Redesigning a nanobody against the bacterial protein YjdM

The target, YjdM: MSTLPPCPKCHSEFTYEDGGVYICPECAHEWSTQAAAPAETAERVYRDSAGNVLQDGDTVTVIKDLKLKGSAGVIKMGTKVKNIRLVDSDHDIDCKIDGLGAMSLKSEFVKKV

The starting nanobody: QVQLQESGGGLVQAGGSLRLSCAASRSLSDIDEMNWYRQPPGMQRELVATITNLGVLGYADSVKGRFTISRDRARNTVYLQMNSLKPEDTGVYYCNALVRIVGSDDTVGYWGQGTQVTVSS

A model of the two together, with the target as the first chain:
């Protein structure tokens, strides 16, 4: 098909194709419907506070007291967290902590056992 | 500790409505952000709606115009009004609270147990 999509960034209709890449002359944006997929599938690597690689199911410990705003309490240093789940979110780890319930923590606050 | 209790899920026909509630065990002023997530069958949990302590609202593109997040500070409760429901809205809906770590810009997240929403065609 000779019809080209408009620029996804600036919506210009003056886009053109060069060597399998679409180019917008208005904003200089370049894109391809074929090349994006490999880069989008790269797996994220999660590391603890000491640089150890984390995996689903690992056991970690909290490396310092995490004093929480208001009356929410403190997560004490040394708290053991079993069977972690790694997630692609603002927090790295979903877990359950005894006495605290289901929680999310950043991996920089834990160390692999 | 922050405990979160969701309610209001159930079975509903496509085009129908449900209102979810999330009661927090602590004042909402102690919570930096309240969020609704959902987990469709066999998929990862995804953010649906957010309300910050200052009242800034956010929505996933798939629910804009159909879902409304709101709160009642006096009852320490956050709501999700879900209108024009579709089968793809089916999933377990979770309430999430972000609480700031003192002396830091970082937060810790608390989760409720979830409430099932099933939208039949």

The site combines a target loop running from K64 to G73, a strand from A102 to L105, and nearby H91, D94, K106 and F109. The nanobody meets it mainly through CDR3, its third binding loop, which makes backbone hydrogen bonds with both loop and strand. Residues are numbered sequentially along each chain, not by an antibody scheme. Every structure and every verdict on binding here is computed, not measured. Substitutions are always in the binder, and each trial is compared with the reference, the best design so far.

What happens with L98D, D106L and G109Y together? L98 grazes target H91, D106 forms a salt bridge with target K106 and touches F109, and G109 makes a backbone hydrogen bond with target S104. The result is a large predicted loss. The variant cannot be placed reliably, so the blame cannot be divided.

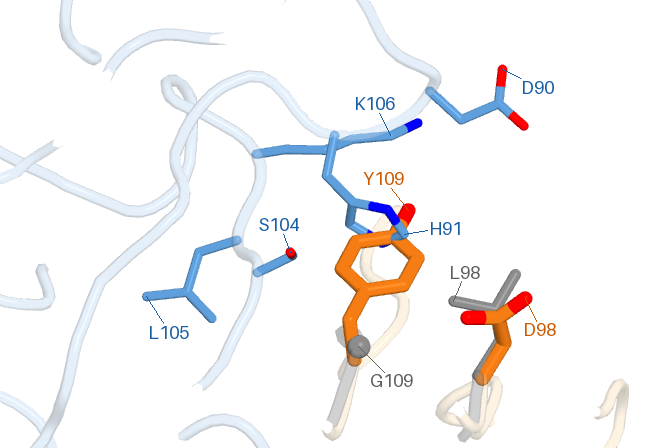
G109Y and L98D laid onto the earlier pose near target H91 and S104, with old side chains gray, new ones orange and target residues blue. Here and below, any dashes link polar atoms that lie close in one sampled model; the text goes by what most predictions agree on, which may be fewer bonds.

Do L98T, D106T and G109F, replacing the same residues and their contacts, fare differently? This variant also underperforms in silico, though less severely. Its placement is again uncertain, leaving no contacts to explain why.

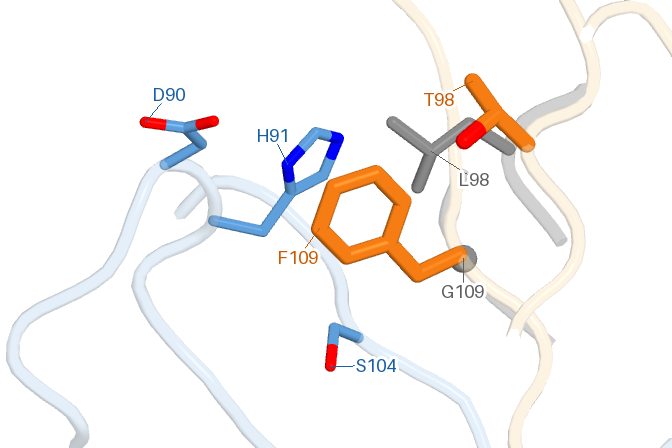
G109F and L98T near target D90, H91 and S104.

What about R26L in CDR1, where the arginine hydrogen-bonds to the side chain and backbone of target S71? It comes out ahead in the prediction and becomes the reference. Leucine only brushes target S71 and A72, while binder V2 settles against A72 and Q1 loses its backbone bond there. Perhaps exposed hydrogen bonds are worth little, or removing a positive charge suits this lysine-rich loop.

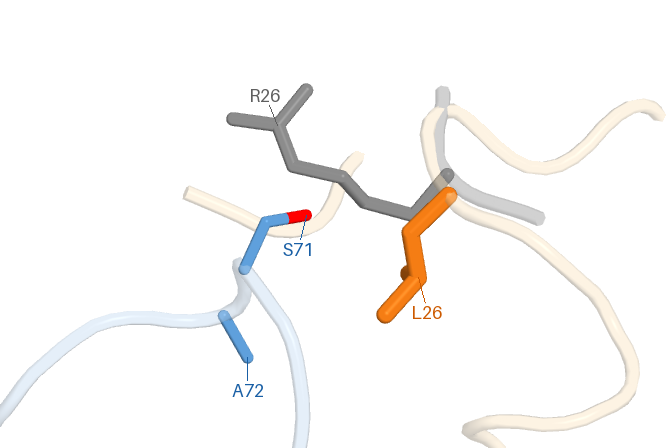
R26L beside target S71 and A72.

Can T107P stand in for a threonine that hydrogen-bonds to target H91 through both backbone and side chain? The substitution is predicted to be very harmful, and no dependable arrangement emerges. Proline has neither a hydroxyl nor a backbone NH and constrains the chain, so it probably cannot preserve that attachment.

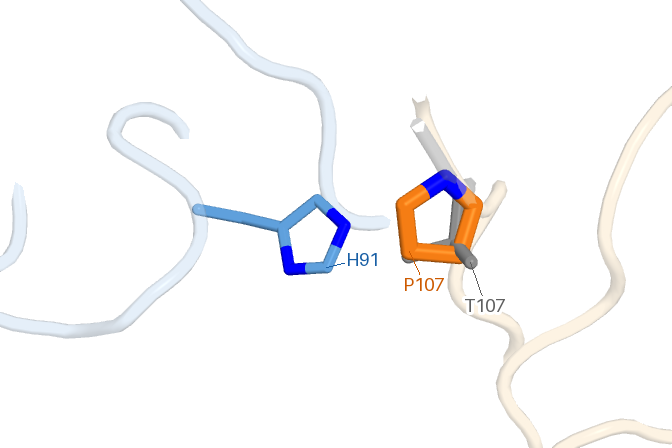
T107P laid onto the earlier pose beside target H91.

What does G109H do on its own, at the glycine whose backbone bonds to target S104? It gives a predicted gain and is carried forward. Histidine keeps the bond and rests against target H91 and S104. Binder Y110 gains contacts with target A72 and L100, while V102, D106 and V108 give up some packing. The ring probably fills unused space. Tyrosine and phenylalanine were tried here only alongside other changes, so their own effects remain unknown.

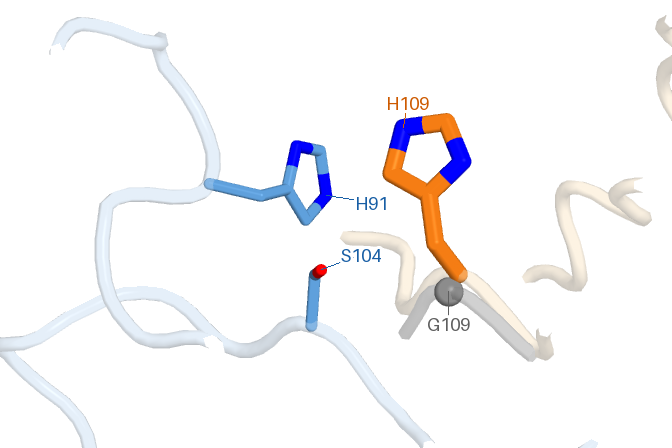
G109H beside target H91 and S104.

How do L26I, R100L and T107I fare together? L26 now lies against target A72, R100 bonds through its backbone to target K69, and T107 holds target H91. The variant is a much poorer predicted binder, with no trustworthy placement. Like proline, isoleucine lacks the threonine hydroxyl, which makes T107I a suspect, but the other substitutions may contribute.

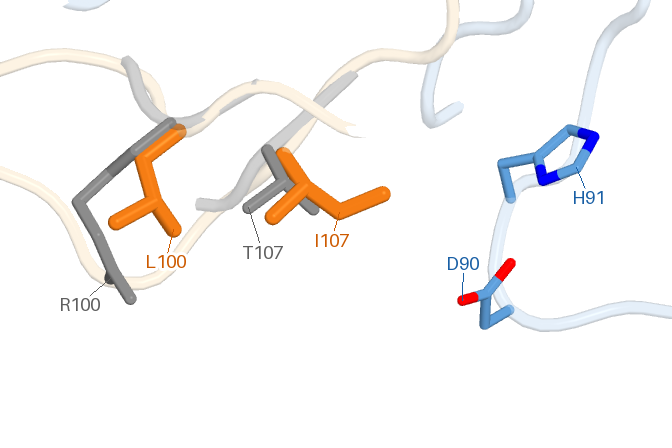
R100L and T107I, with target D90 and H91.

What follows from V99Y, V102R and Y110F? V99 skims target L68, K69 and A72, and V102 lies against target K67, sharing a backbone bond. Y110 touches target L68, L100 and M103 and hydrogen-bonds to the A72 backbone. The combination comes out behind in the prediction. Y99 reaches A72, R102 spreads across K67 to K69, and F110 keeps the packing without the hydrogen bond. Binder V108 loses target L68. Arginine between lysines may be unfavorable, though no single cause is isolated.

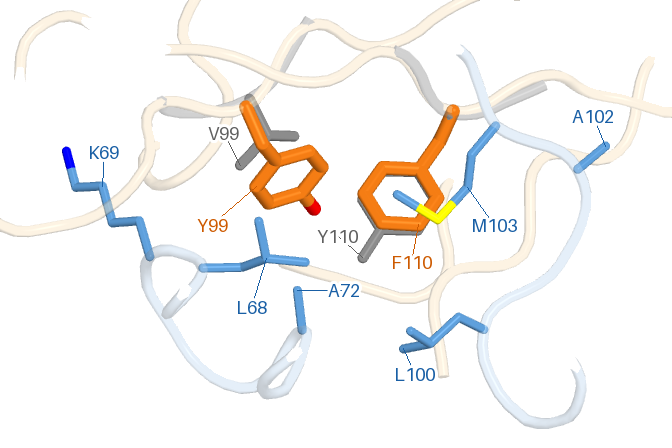
Y110F and V99Y among target L68, K69, A72, L100 and M103.

What is the effect of D30G, at a CDR1 aspartate resting on target G70? It is a predicted loss. Glycine retains only faint contact with target K69 and G70, although binder R100 now leans on K69. The aspartate may offer useful contact and a negative charge near the lysines, and glycine may also loosen CDR1.

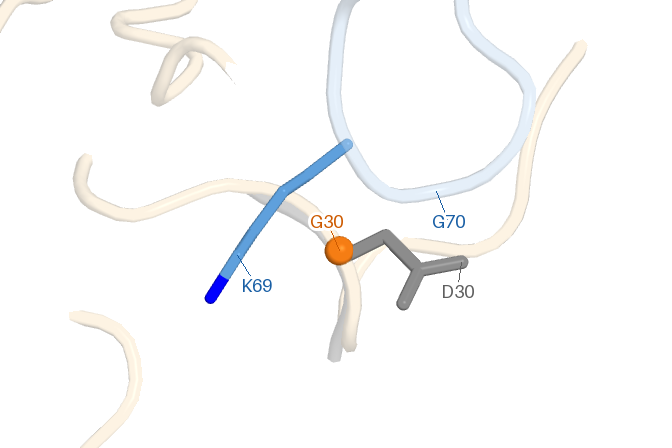
D30G near target K69 and G70.

And R100F, where the arginine meets target K69 only through a backbone bond? It underperforms in silico. The bond survives, and binder D32 even gains a salt bridge with K69, so the contacts do not explain the result. The ring finds no target surface to cover.

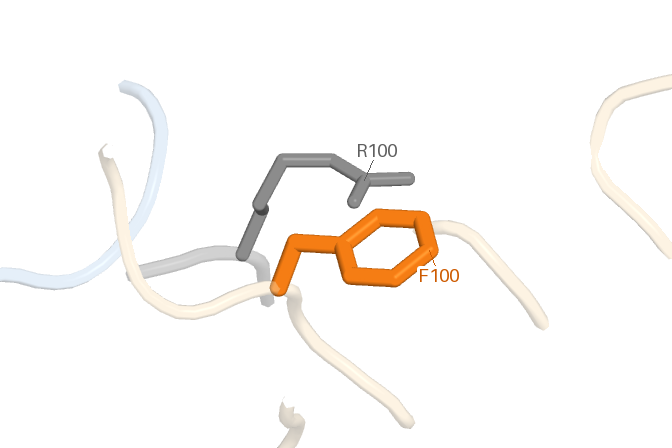
R100F, with no target residue close enough to be drawn.

What do I31V, V99I and Y110S bring? I31 has no steady target contact, V99 skims the target loop, and Y110 has its hydrophobic contacts and its bond to target A72. The variant outperforms the reference in silico, and all three substitutions are kept. V31 stays clear of the target, I99 rests on A72, and S110 only grazes target L100, A102 and M103. A modestly larger residue at 99 and a smaller one at 110 may seat CDR3 better, but neither can be credited separately.

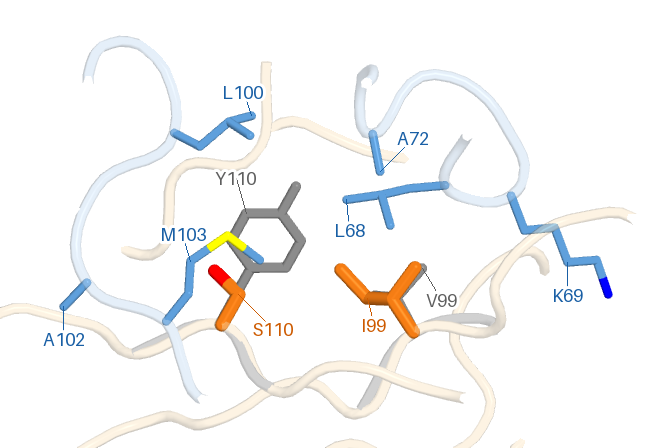
Y110S and V99I among target L68, A72, L100, A102 and M103.

How about L26W, I101Q and D106S? L26 touches target A72, and I101 sits against target L66 and F109. D106 pairs with target K106 and touches F109, but also lies near negatively charged E108. The predicted loss is large, and the complex cannot be modelled with confidence. Polar glutamine on a hydrophobic patch is one plausible cause among the three.

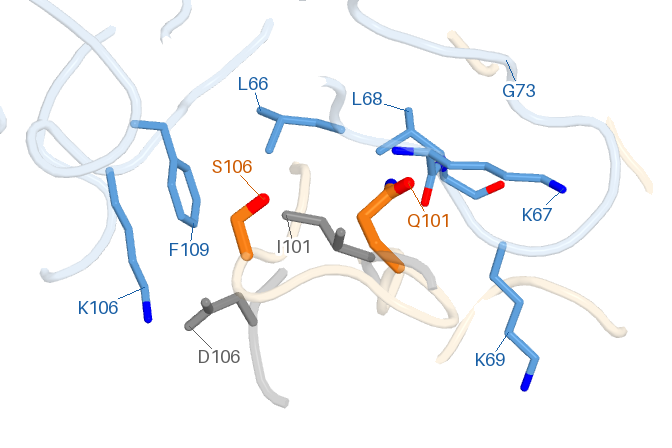
I101Q and D106S laid onto the earlier pose near target L66, K106 and F109.

What if V102T is paired with H109G? V102 lies along target K67 and K69, H109 covers target H91 and S104, and each makes a backbone bond. The pair is predicted to be harmful. Both backbone bonds persist, and threonine adds a bond to the K67 backbone, but the K69 contact and the histidine's packing vanish. Undoing G109H probably costs something, given its earlier gain, while the threonine's share is unclear.

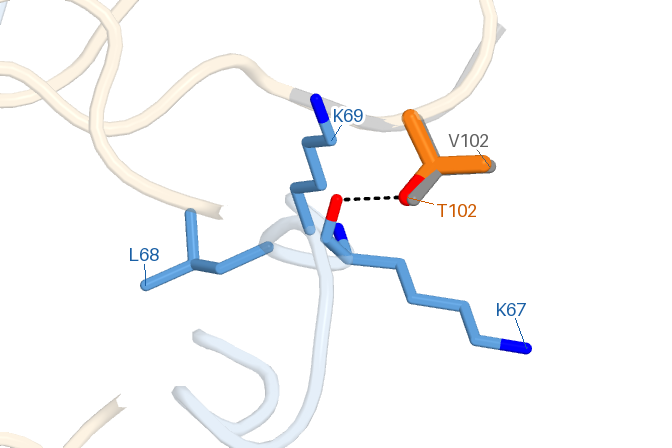
V102T beside target K67, L68 and K69.

What comes of I101Y with D106S, replacing the isoleucine on target L66 and F109 and the aspartate paired with target K106? The design falls far behind in the prediction. Tyrosine keeps those contacts and adds target L68, serine retains only F109, and binder V102 loses target K69. Either the bulky ring or the missing salt bridge could be responsible.

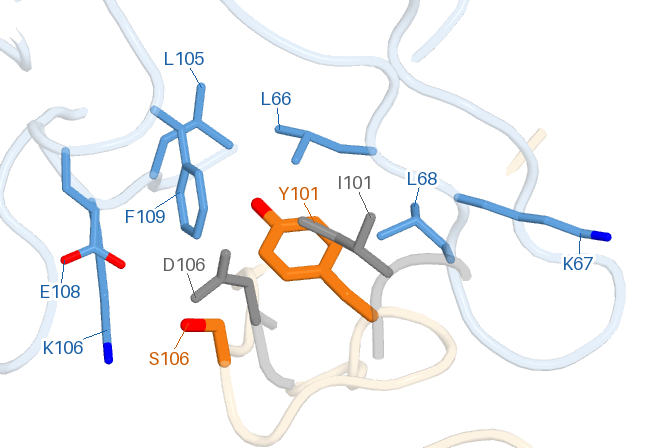
I101Y and D106S near target L66, L68, K106 and F109.

What, then, does D106S do alone to the aspartate between target K106 and E108? It is predicted to be harmless, with no real gain, so the reference stays. Serine still touches target F109, and binder H109 gains a hydrogen bond to target D90. Losing the attraction to K106 may be offset by losing the repulsion from E108. This points to I101Y as the main problem in the previous trial, perhaps because tyrosine is too bulky or polar for that spot.

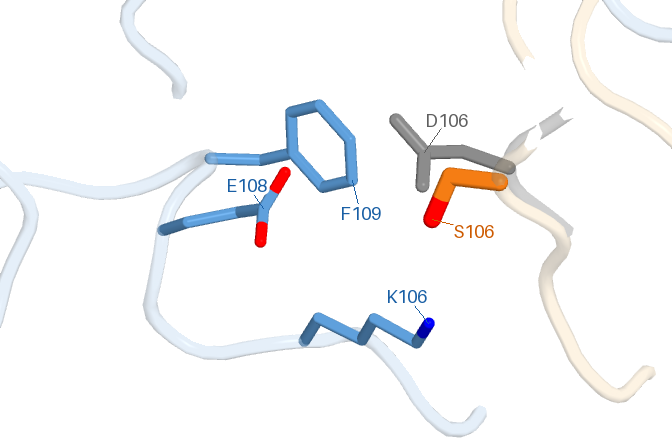
D106S near target K106, E108 and F109.

Do G103D and S104L matter, when neither of these CDR3 residues has steady contact with the target? The pair makes a better predicted binder and becomes the reference. L104 reaches target F109, binder D106 regains packing against target K106, and D103 makes no lasting contact. Leucine probably extends the hydrophobic cover over F109, although the aspartate could help by shaping the loop.

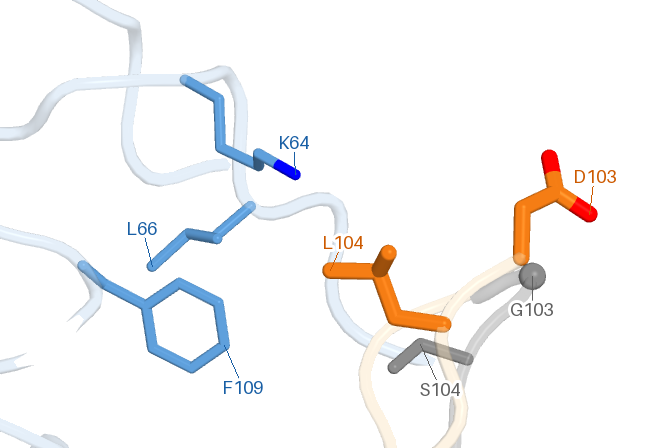
S104L and G103D near target K64, L66 and F109.

What about G58V, at a CDR2 glycine with no steady target contact? The prediction is essentially unchanged, and the reference stays. Valine does not engage the target either, which likely explains the indifference.

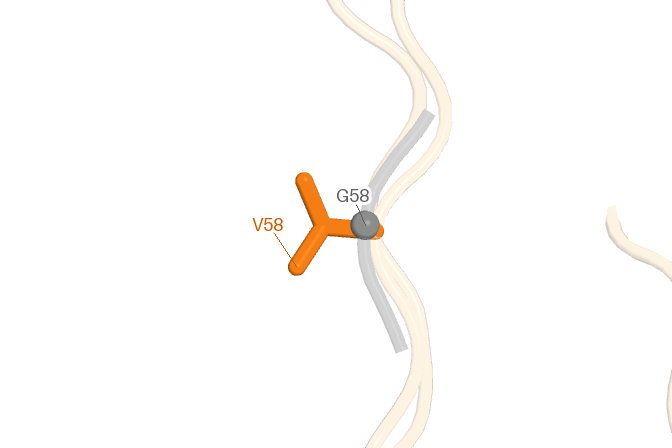
G58V, with no target residue close enough to be drawn.

The best design overall carries R26L, I31V, V99I, G103D, S104L, G109H and Y110S. It is a far better predicted binder than the start, with a confidently modelled interface.

Its sequence: QVQLQESGGGLVQAGGSLRLSCAASLSLSDVDEMNWYRQPPGMQRELVATITNLGVLGYADSVKGRFTISRDRARNTVYLQMNSLKPEDTGVYYCNALIRIVDLDDTVHSWGQGTQVTVSS

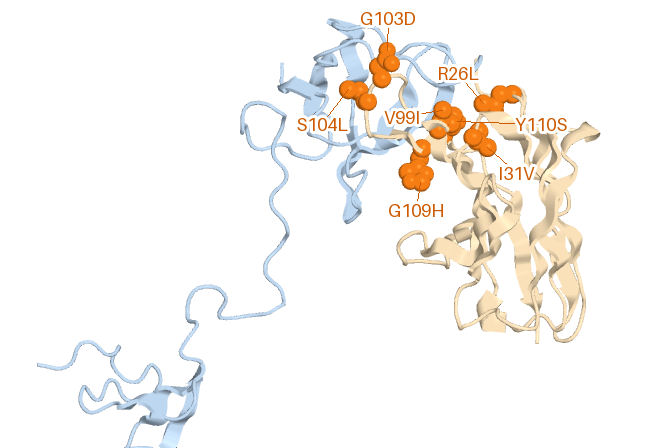
The final complex, with the target pale blue, the binder pale orange and the changed side chains as orange spheres.

So what does YjdM want from a binder? The predictions favor a backbone that pairs with both sides of the site: binder 100 and 102 with target K69 and K67, and binder 109 and 111 with target S104 and A102. They favor aliphatic side chains around target F109, with isoleucine at 101 and probably leucine at 104. Around target H91, they favor threonine at 107 and histidine at 109. Binder V108 and W111 on target M103, and the salt bridge from R45 to target D94, are present at both start and finish but were never varied.

Along the target's lysine-rich loop, the predictions prefer leucine to arginine at binder position 26 and support keeping D30, R100 and probably V102. Isoleucine at 99 and serine at 110 are favored as part of a combination, while 58 accepts valine and 106 accepts serine. They argue against proline at 107, phenylalanine at 100, glycine at 30, tyrosine at 101 and, less certainly, glutamine at 101.